User: The target is a DUF1318 domain-containing protein from Dissulfuribacter thermophilus, and the binder is an antibody Fv, numbered sequentially along each chain.

Target: MFFVGMNYSAFAVDPIKEAKARMLKRIPAILELKQKGIVGENNRGFLELIRQDKRAKKLVDDENRDRRIIYAFISKQQGVSIDVVERLRAKQIRHKARPGEWLQDQTGRWYKKR

Starting binder: VH: QVQLQESGPGLVAPSQSLSITCTVSGFSLSNSVVNWVRQPPGKGLEWLGMIEKIGSTTYNSALKSRLSISKDNSKSQVFLKMNSLHTDDTARYYCARSQDFYLAYWGQGTTVTVSS VL: DIVLTQSPASLSASVGETVTITCRASGNIDDDLAWYQQKQGKSPQLLVYYASKLADGVPSRFSGSGSGTQYSLKINSLQPDDFGSYYCQHFYEPPYTFGGGTKLEIK

A model of the two together, with the target as the first chain:
Amino acid sequence: MFFVGMNYSAFAVDPIKEAKARMLKRIPAILELKQKGIVGENNRGFLELIRQDKRAKKLVDDENRDRRIIYAFISKQQGVSIDVVERLRAKQIRHKARPGEWLQDQTGRWYKKR
Amino acid sequence: QVQLQESGPGLVAPSQSLSITCTVSGFSLSNSVVNWVRQPPGKGLEWLGMIEKIGSTTYNSALKSRLSISKDNSKSQVFLKMNSLHTDDTARYYCARSQDFYLAYWGQGTTVTVSS
Amino acid sequence: DIVLTQSPASLSASVGETVTITCRASGNIDDDLAWYQQKQGKSPQLLVYYASKLADGVPSRFSGSGSGTQYSLKINSLQPDDFGSYYCQHFYEPPYTFGGGTKLEIK
């Protein structure tokens, strides 16, 4: 969904701040789903279902929507393509992931972090 | 375009094992969920099981002890094995790829007859 | 395991009539239901997903409805091409079982 806003002070909401706030609130649920092996981190910096789970799909879709907002902002701010932002974020996520989490390598193969 | 094609033995004797291959194209098997479904002649559809991206499997509860699903991502192939065949296992066997859980893409199926 | 019970098992109707096929689940499936059409000698084709959403290319005379444990497929203004078998399937939790099917015959 594209943000289209009117410039009223009552509607001067920072979409980046809002996206970050929602992402922060989701962290415990994401960690639980990762630990259960239901979701993993793909090679483009997005969550992806490892096992089919309806409840997890809604959370994944919501989180990825917010991540796209953040990646688009970084892309504009730094003057690089969104593809570059996504790949760099994926690399950071793979580096910081906990042992046992599902990750996707550059060739598209899924593996468990050691 | 997404394609799935089943290949099986046609005729198999009772008590033997069935092996069917689903060859896929137009999508990445390593990032997809593939299901197996069968249909006895003149009867309804029966879900057999699925294999998920990382190779984990789930099976129909009534058939679980006789079924094995595996895949080879490098060959774009999914395999169904069923042991201890009965004549009641005579059916058309399909593979189907999920789209957001739902079976949106089906192969044409292959008929397997279990007979002496 | 969740069991889907379809009714009727078979149905005869004339071209131009409206028919309704039902699918009852043994427990709540929260709209995680699909409908498939299978014409004689062909593979099944997805008609409806999420209980009420039409798959691409499906004519608007088809509609799905229901919630909880009770779901229906309605076919308005039956065409000769609509005869065949219809199946529901749930995706609430594995195993993803099918209903027993409904055979639709044109009078």
């Amino acid at each position: 969904m594209f943000f289209v806003g009117m410039n009223y002070s009552a509607f001067a909401v920072d979409p980046i701040k809002e996206a970050k706030a929602r992402m922060l609130k989701r962290i415990p649920a994401i960690l639980e789903l990762k630990q259960k092996g239901i979701v993993g981190e793909n090679n483009r910096g997005f969550l992806e279902l490892i096992r089919q789970d309806k409840r997890a799909k809604k959370l994944v879709d919501d989180e990825n929507r917010d991540r796209r907002i953040i990646y688009a902002f970084i892309s504009k701010q730094q003057g690089v393509s969104i593809d570059v932002v996504e790949r760099l974020r994926a690399k950071q996520i793979r580096h910081k992931a906990r042992p046992g989490e599902w990750l996707q390598d550059q060739t598209g193969r899924w593996y468990k972090k050691r | 375009q997404v394609q799935l094609q089943e290949s099986g033995p046609g005729l198999v004797a009772p008590s033997q094992s069935l092996s069917i291959t689903c060859t896929v194209s137009g999508f990445s098997l390593s990032n997809s969920v593939v299901n197996w479904v069968r249909q006895p002649p003149g009867k309804g559809l029966e879900w057999l099981g699925m294999i998920e991206k990382i190779g984990s499997t789930t099976y129909n509860s009534a058939l679980k002890s006789r079924l094995s699903i595996s895949k080879d991502n490098s060959k774009s192939q999914v395999f169904l094995k069923m042991n201890s065949l009965h004549t009641d296992d005579t059916a058309r066997y399909y593979c189907a790829r999920s789209q957001d859980f739902y079976l949106a893409y089906w192969g044409q199926g292959t008929t397997v007859t279990v007979s002496s | 395991d969740i069991v889907l019970t379809q009714s009727p098992a078979s149905l005869s109707a004339s071209v131009g009539e409206t028919v309704t096929i039902t699918c009852r689940a043994s427990g709540n499936i929260d709209d995680d239901l699909a409908w498939y059409q299978q014409k004689q000698g062909k593979s099944p084709q997805l008609l409806v997903y999420y209980a009420s959403k039409l798959a691409d290319g499906v004519p608007s005379r088809f509609s799905g409805s229901g919630s909880g444990t009770q779901y229906s497929l309605k076919i308005n203004s039956l065409q000769p091409d609509d005869f065949g078998s219809y199946y529901c399937q749930h995706f609430y939790e594995p195993p993803y079982t099918f209903g027993g099917g409904t055979k639709l015959e044109i009078k």

Where is the site?

Model: It spans target E48 to K57, running from strand through loop to helix, plus strand residues W102, Q104, G108 and W110. All structures and binding changes here are predicted, not measured.

User: True or false: heavy-chain S30P, E52I and F101I together strengthen predicted binding.

Model: False; it gets much weaker, with no reliable placement. Heavy-chain S30 only grazes the target, but E52 in CDR-H2 hydrogen-bonds to target Q52's backbone, and F101 in CDR-H3 rests against target L49, Q52, D53 and K57. Isoleucine offers neither that hydrogen bond nor a broad ring. The start remains the working design.

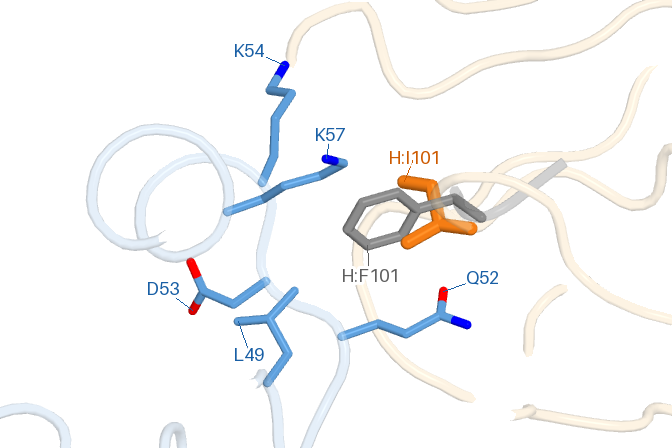
Heavy-chain F101I beside target L49, Q52, D53 and K57, with the old side chain gray, the new orange and the target blue. These views use one predicted model apiece and draw its polar contacts as dashes; only those that persist from model to model count as bonds in the text.

User: True or false: heavy-chain I54L and S98R with light-chain Y96H would boost predicted affinity.

Model: False; it falls sharply, and the docking is uncertain. Heavy-chain I54 in CDR-H2 nestles against target I50 and W102, while heavy-chain S98 and light-chain Y96, in the CDR3 loops, brush target Q52. A bulky arginine may crowd that spot.

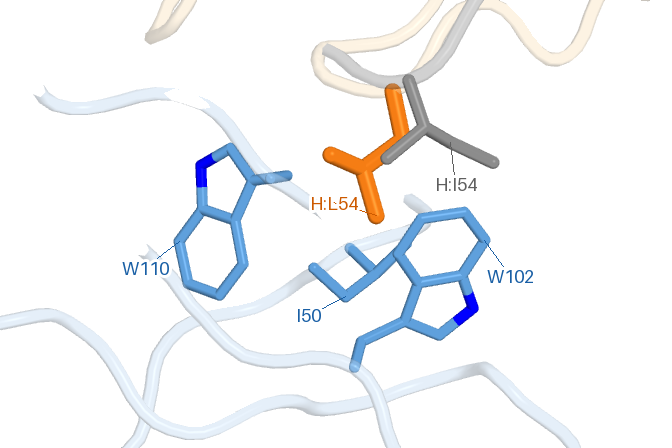
Heavy-chain I54L, overlaid on the earlier pose, near target I50, W102 and W110.

User: Tell me plainly whether heavy-chain N31G, I54T and D100I help or harm modelled binding.

Model: They harm it badly, leaving no dependable complex. They remove CDR-H1's hydrogen bond to target W110 and CDR-H3's salt bridge to target K57, and put a hydroxyl against a hydrophobic patch. Any could be responsible.

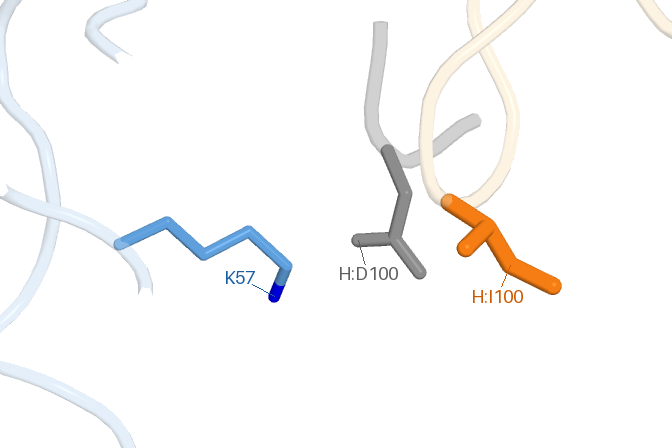
Heavy-chain D100I, overlaid on the earlier pose, near target K57.

User: Would heavy-chain I54V and T58S with light-chain D30S be expected to raise or lower binding?

Model: Raise it, most likely, so this variant becomes the working design. The valine keeps target I50 and W102 and adds W110, perhaps fitting more snugly. Heavy-chain S58 newly grazes target R51. The gain comes despite light-chain position 30, in CDR-L1, losing its salt bridge and backbone hydrogen bond to target K54.

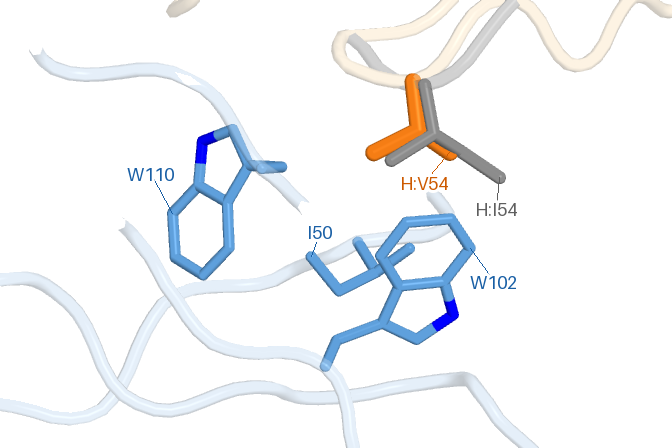
Heavy-chain I54V among target I50, W102 and W110.

User: In what direction would heavy-chain S56T and S98R with light-chain D32S move predicted binding?

Model: Steeply downward, with no trustworthy placement. Heavy-chain S56 in CDR-H2 hydrogen-bonds to target R51, and threonine keeps a hydroxyl. Likelier culprits are the arginine near target Q52 and the loss of CDR-L1's remaining salt bridge to target K54.

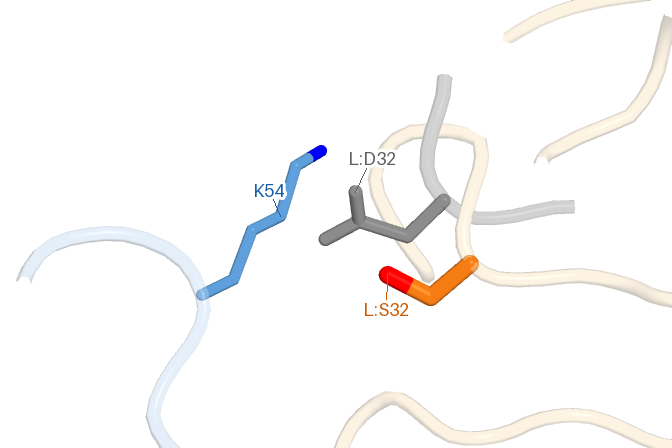
Light-chain D32S beside target K54.

User: True or false: heavy-chain V54L with light-chain S52P strengthens modelled binding.

Model: False; it weakens. Leucine meets the same target I50, W102 and W110, and light-chain position 52 in CDR-L2 has no steady contact either way. The contacts don't explain the decline.

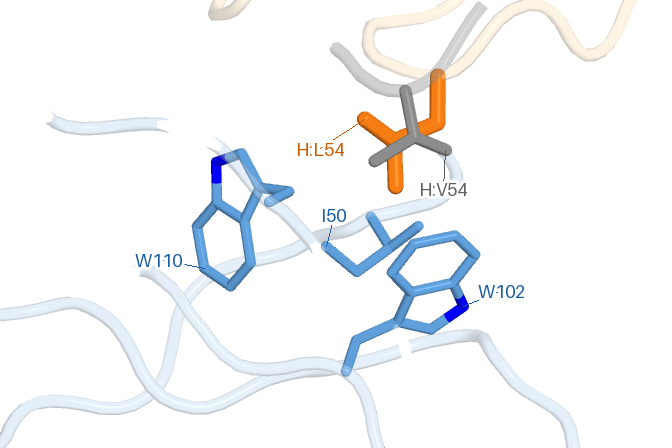
Heavy-chain V54L among target I50, W102 and W110.

User: True or false: heavy-chain V54D and F101P would boost computed affinity.

Model: False; it plunges, and the binder has no convincing position. Aspartate brings charge to the hydrophobic patch around target W102, while proline removes the ring beside target Q52 and may distort CDR-H3.

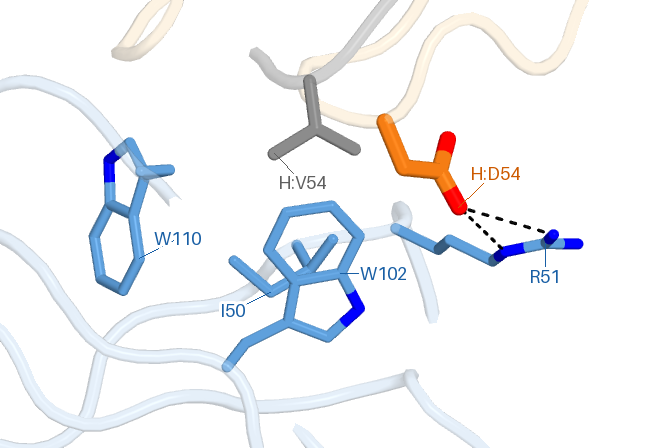
Heavy-chain V54D near target I50, R51, W102 and W110.

User: Plainly, do heavy-chain V54A and light-chain Y96H help or harm predicted binding?

Model: They harm it greatly, leaving the arrangement unresolved. Alanine is probably too small to span target I50 and the tryptophans, though histidine also alters the light contact with target Q52.

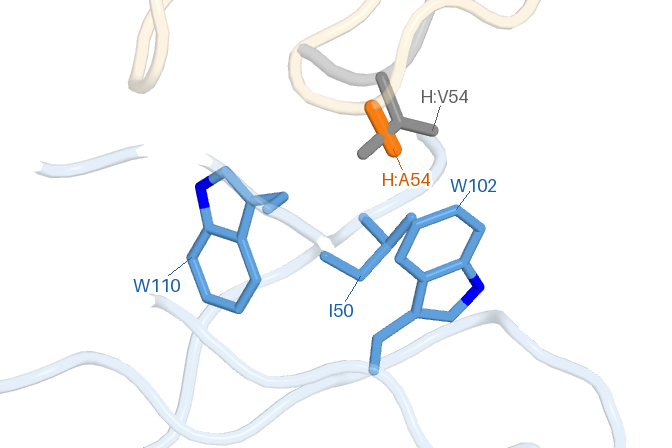
Heavy-chain V54A near target I50, W102 and W110.

User: Relative to the working design, should we expect light-chain D32N and F91W to raise or lower binding?

Model: Lower it, most likely. Asparagine still lies against target K54, but a neutral hydrogen bond replaces the salt bridge, presumably holding less firmly. The CDR-L3 tryptophan newly skims target Q52, while heavy-chain V33 loses its contact there.

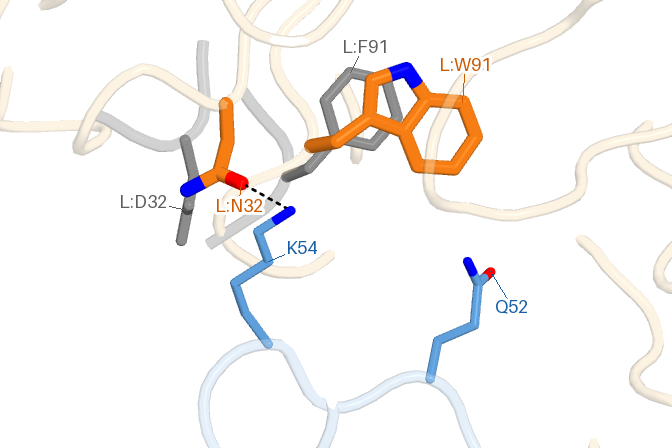
Light-chain D32N and F91W beside target K54 and Q52.

User: Which way, if any, would heavy-chain M50D, V54A and S56Q move modelled binding?

Model: Far downward, with no credible docking. These CDR-H2 edits replace the methionine against target Q52 with a charge, shrink the valine on the hydrophobic patch, and lengthen the hydrogen-bond partner of target R51. Their effects can't be separated.

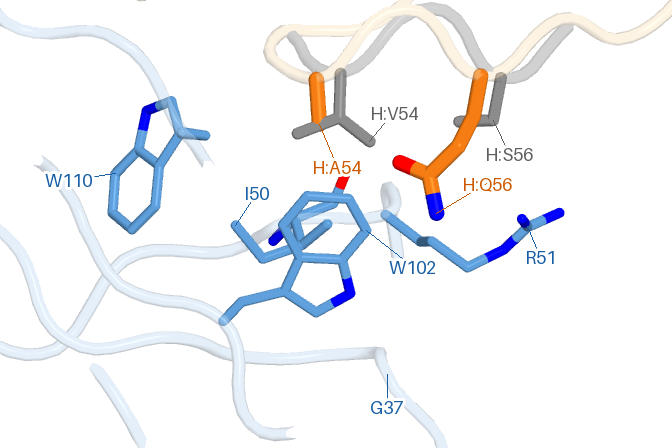
Heavy-chain V54A and S56Q near target I50, R51, W102 and W110.

User: True or false: heavy-chain V33S, K53S and S98T strengthen predicted binding.

Model: False; it weakens greatly, and placement is unreliable. Heavy-chain V33 in CDR-H1 cushions target Q52, which S98 also brushes. Heavy-chain K53 in CDR-H2 forms a salt bridge with target E48 and hydrogen-bonds to target L49's backbone. Small serines probably replace little of this.

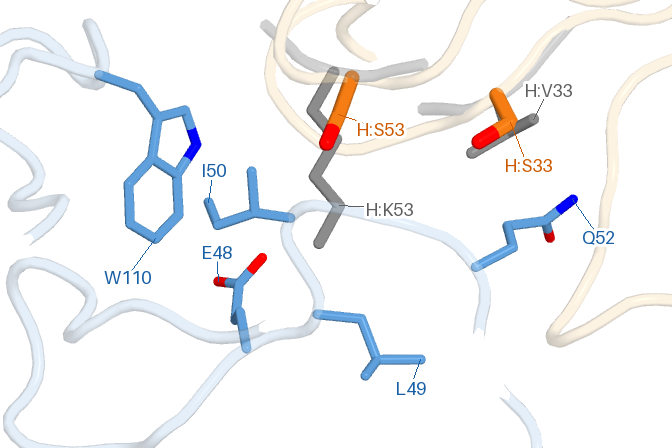
Heavy-chain K53S and V33S, overlaid on the earlier pose, near target E48, L49, Q52 and W110.

User: True or false: heavy-chain K53L with light-chain Y92S would boost predicted affinity.

Model: True, it goes up, and both edits are kept. Leucine trades the lysine's polar bonds for packing against target E48 and W110, whose flat ring suits a hydrophobic neighbour. Heavy-chain S30 gains hydrogen bonds to target W110 and G108's backbone, and heavy-chain N31 switches from target W110 to Q104. The CDR-L3 serine just reaches target K54.

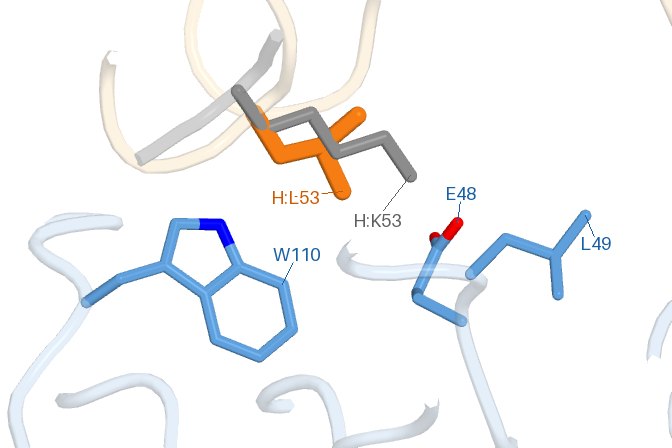
Heavy-chain K53L beside target E48, L49 and W110.

User: Tell me plainly whether heavy-chain S56T with light-chain E93S helps or harms computed binding.

Model: It helps, and this becomes the working design. By now heavy-chain S56 only skims target I50 and R51; threonine sits against R51, plausibly through its extra methyl. Light-chain position 93 in CDR-L3 makes no steady contact before or after, though it may contribute indirectly.

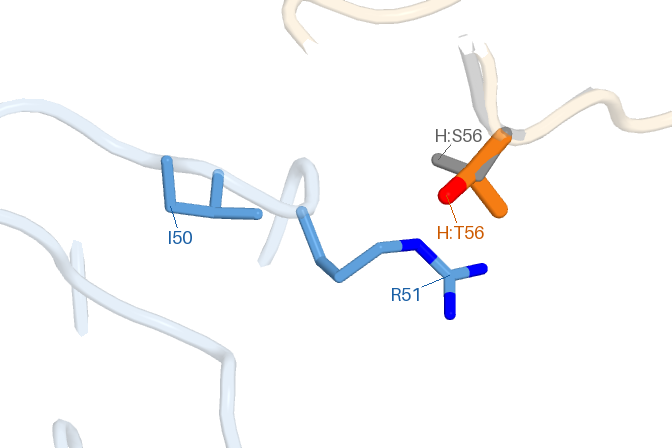
Heavy-chain S56T beside target I50 and R51.

User: Would heavy-chain N31S and L53K be expected to raise or lower binding?

Model: Lower it, most likely. Lysine regains its bonds to target E48 and L49 but gives up the packing against target W110. The shorter serine loses the hydrogen bond to target Q104, and heavy-chain M50 slips off target Q52. The restored salt bridge apparently can't compensate.

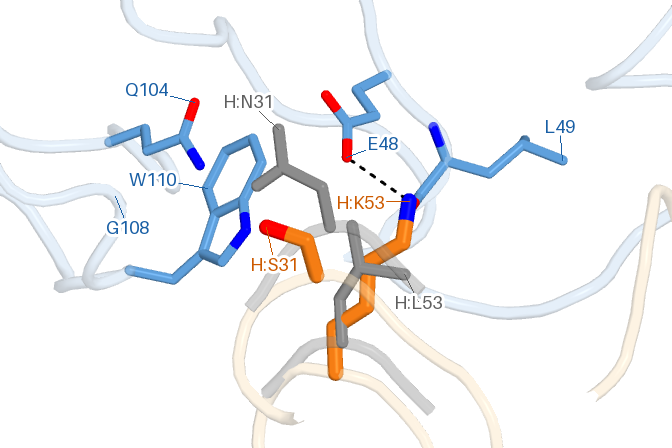
Heavy-chain L53K and N31S near target E48, L49, Q104 and W110.

User: In what direction would heavy-chain N31S and V54Q move predicted binding?

Model: Sharply downward, with no reliable complex. The asparagine that bonds to target Q104 goes again, and a long, polar glutamine probably suits target I50, W102 and W110 poorly.

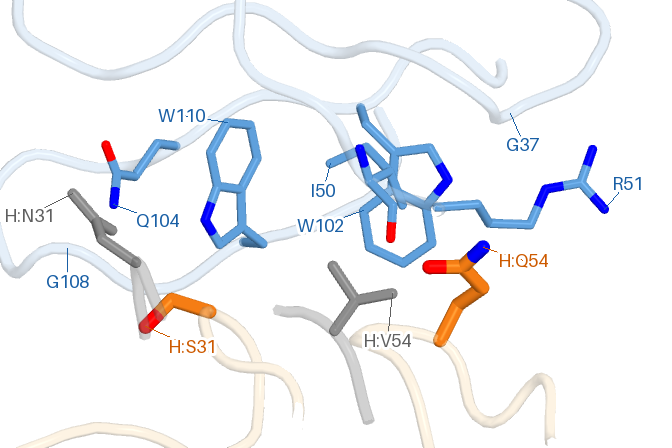
Heavy-chain V54Q and N31S near target I50, W102, Q104 and W110.

User: True or false: heavy-chain V54M and F101L strengthen modelled binding.

Model: False; it gets far weaker, and the docking is doubtful. Both stay hydrophobic, so shape may matter: methionine is longer than the valine beside the target's tryptophans, and leucine lacks the ring lying along target Q52, D53, K54 and K57.

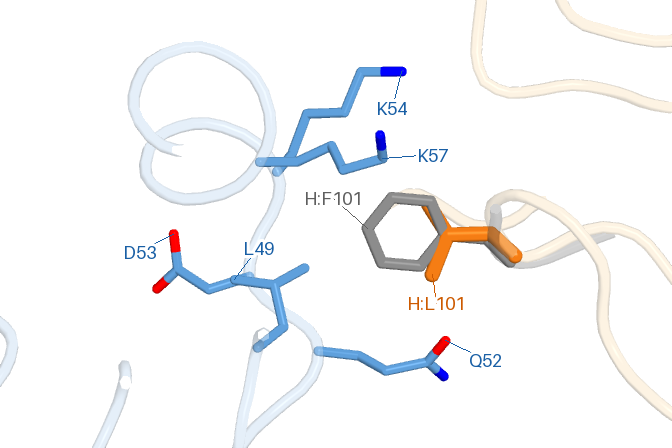
Heavy-chain F101L, overlaid on the earlier pose, near target Q52, D53, K54 and K57.

User: Which design comes out best?

Model: The one carrying heavy-chain K53L, I54V, S56T and T58S with light-chain D30S, Y92S and E93S. It is predicted to bind far better than the start, with moderate confidence in its interface.

Final binder: VH: QVQLQESGPGLVAPSQSLSITCTVSGFSLSNSVVNWVRQPPGKGLEWLGMIELVGTTSYNSALKSRLSISKDNSKSQVFLKMNSLHTDDTARYYCARSQDFYLAYWGQGTTVTVSS VL: DIVLTQSPASLSASVGETVTITCRASGNISDDLAWYQQKQGKSPQLLVYYASKLADGVPSRFSGSGSGTQYSLKINSLQPDDFGSYYCQHFSSPPYTFGGGTKLEIK

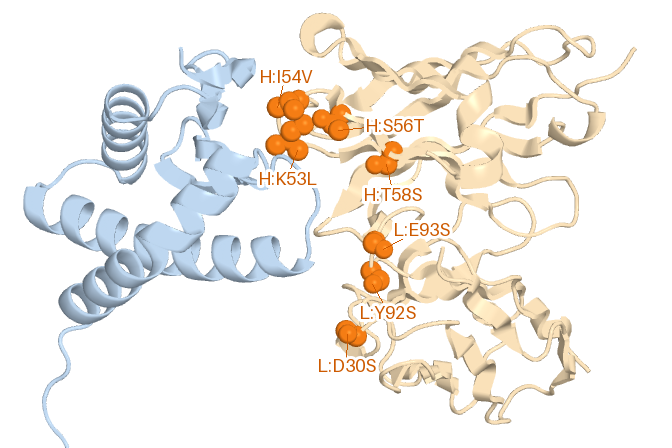
The final complex, with the target pale blue, the binder pale orange and changed side chains as orange spheres.

User: What does this target want from a binder?

Model: Every variant combines edits, so individual preferences are inferences. The predictions favor hydrophobic cover for target I50, W102 and W110, with compact valine at heavy-chain 54 and leucine at 53. Alongside, heavy-chain S30 and N31 supply hydrogen bonds to target G108, W110 and Q104.

They also favor surrounding target Q52 with heavy-chain V33, M50 and aromatic F101, plus hydrogen bonds from heavy-chain E52 and light-chain Y96. The target's positive charges suit acids: heavy-chain E52 for R51, which heavy-chain T56 also flanks, heavy-chain D100 for K57, and light-chain D32 for K54.

The predictions argue against polar, tiny or long side chains at heavy-chain 54, arginine at heavy-chain 98, and removing that aromatic ring or those acids. The salt bridges from heavy-chain K53 and light-chain D30, however, appear dispensable.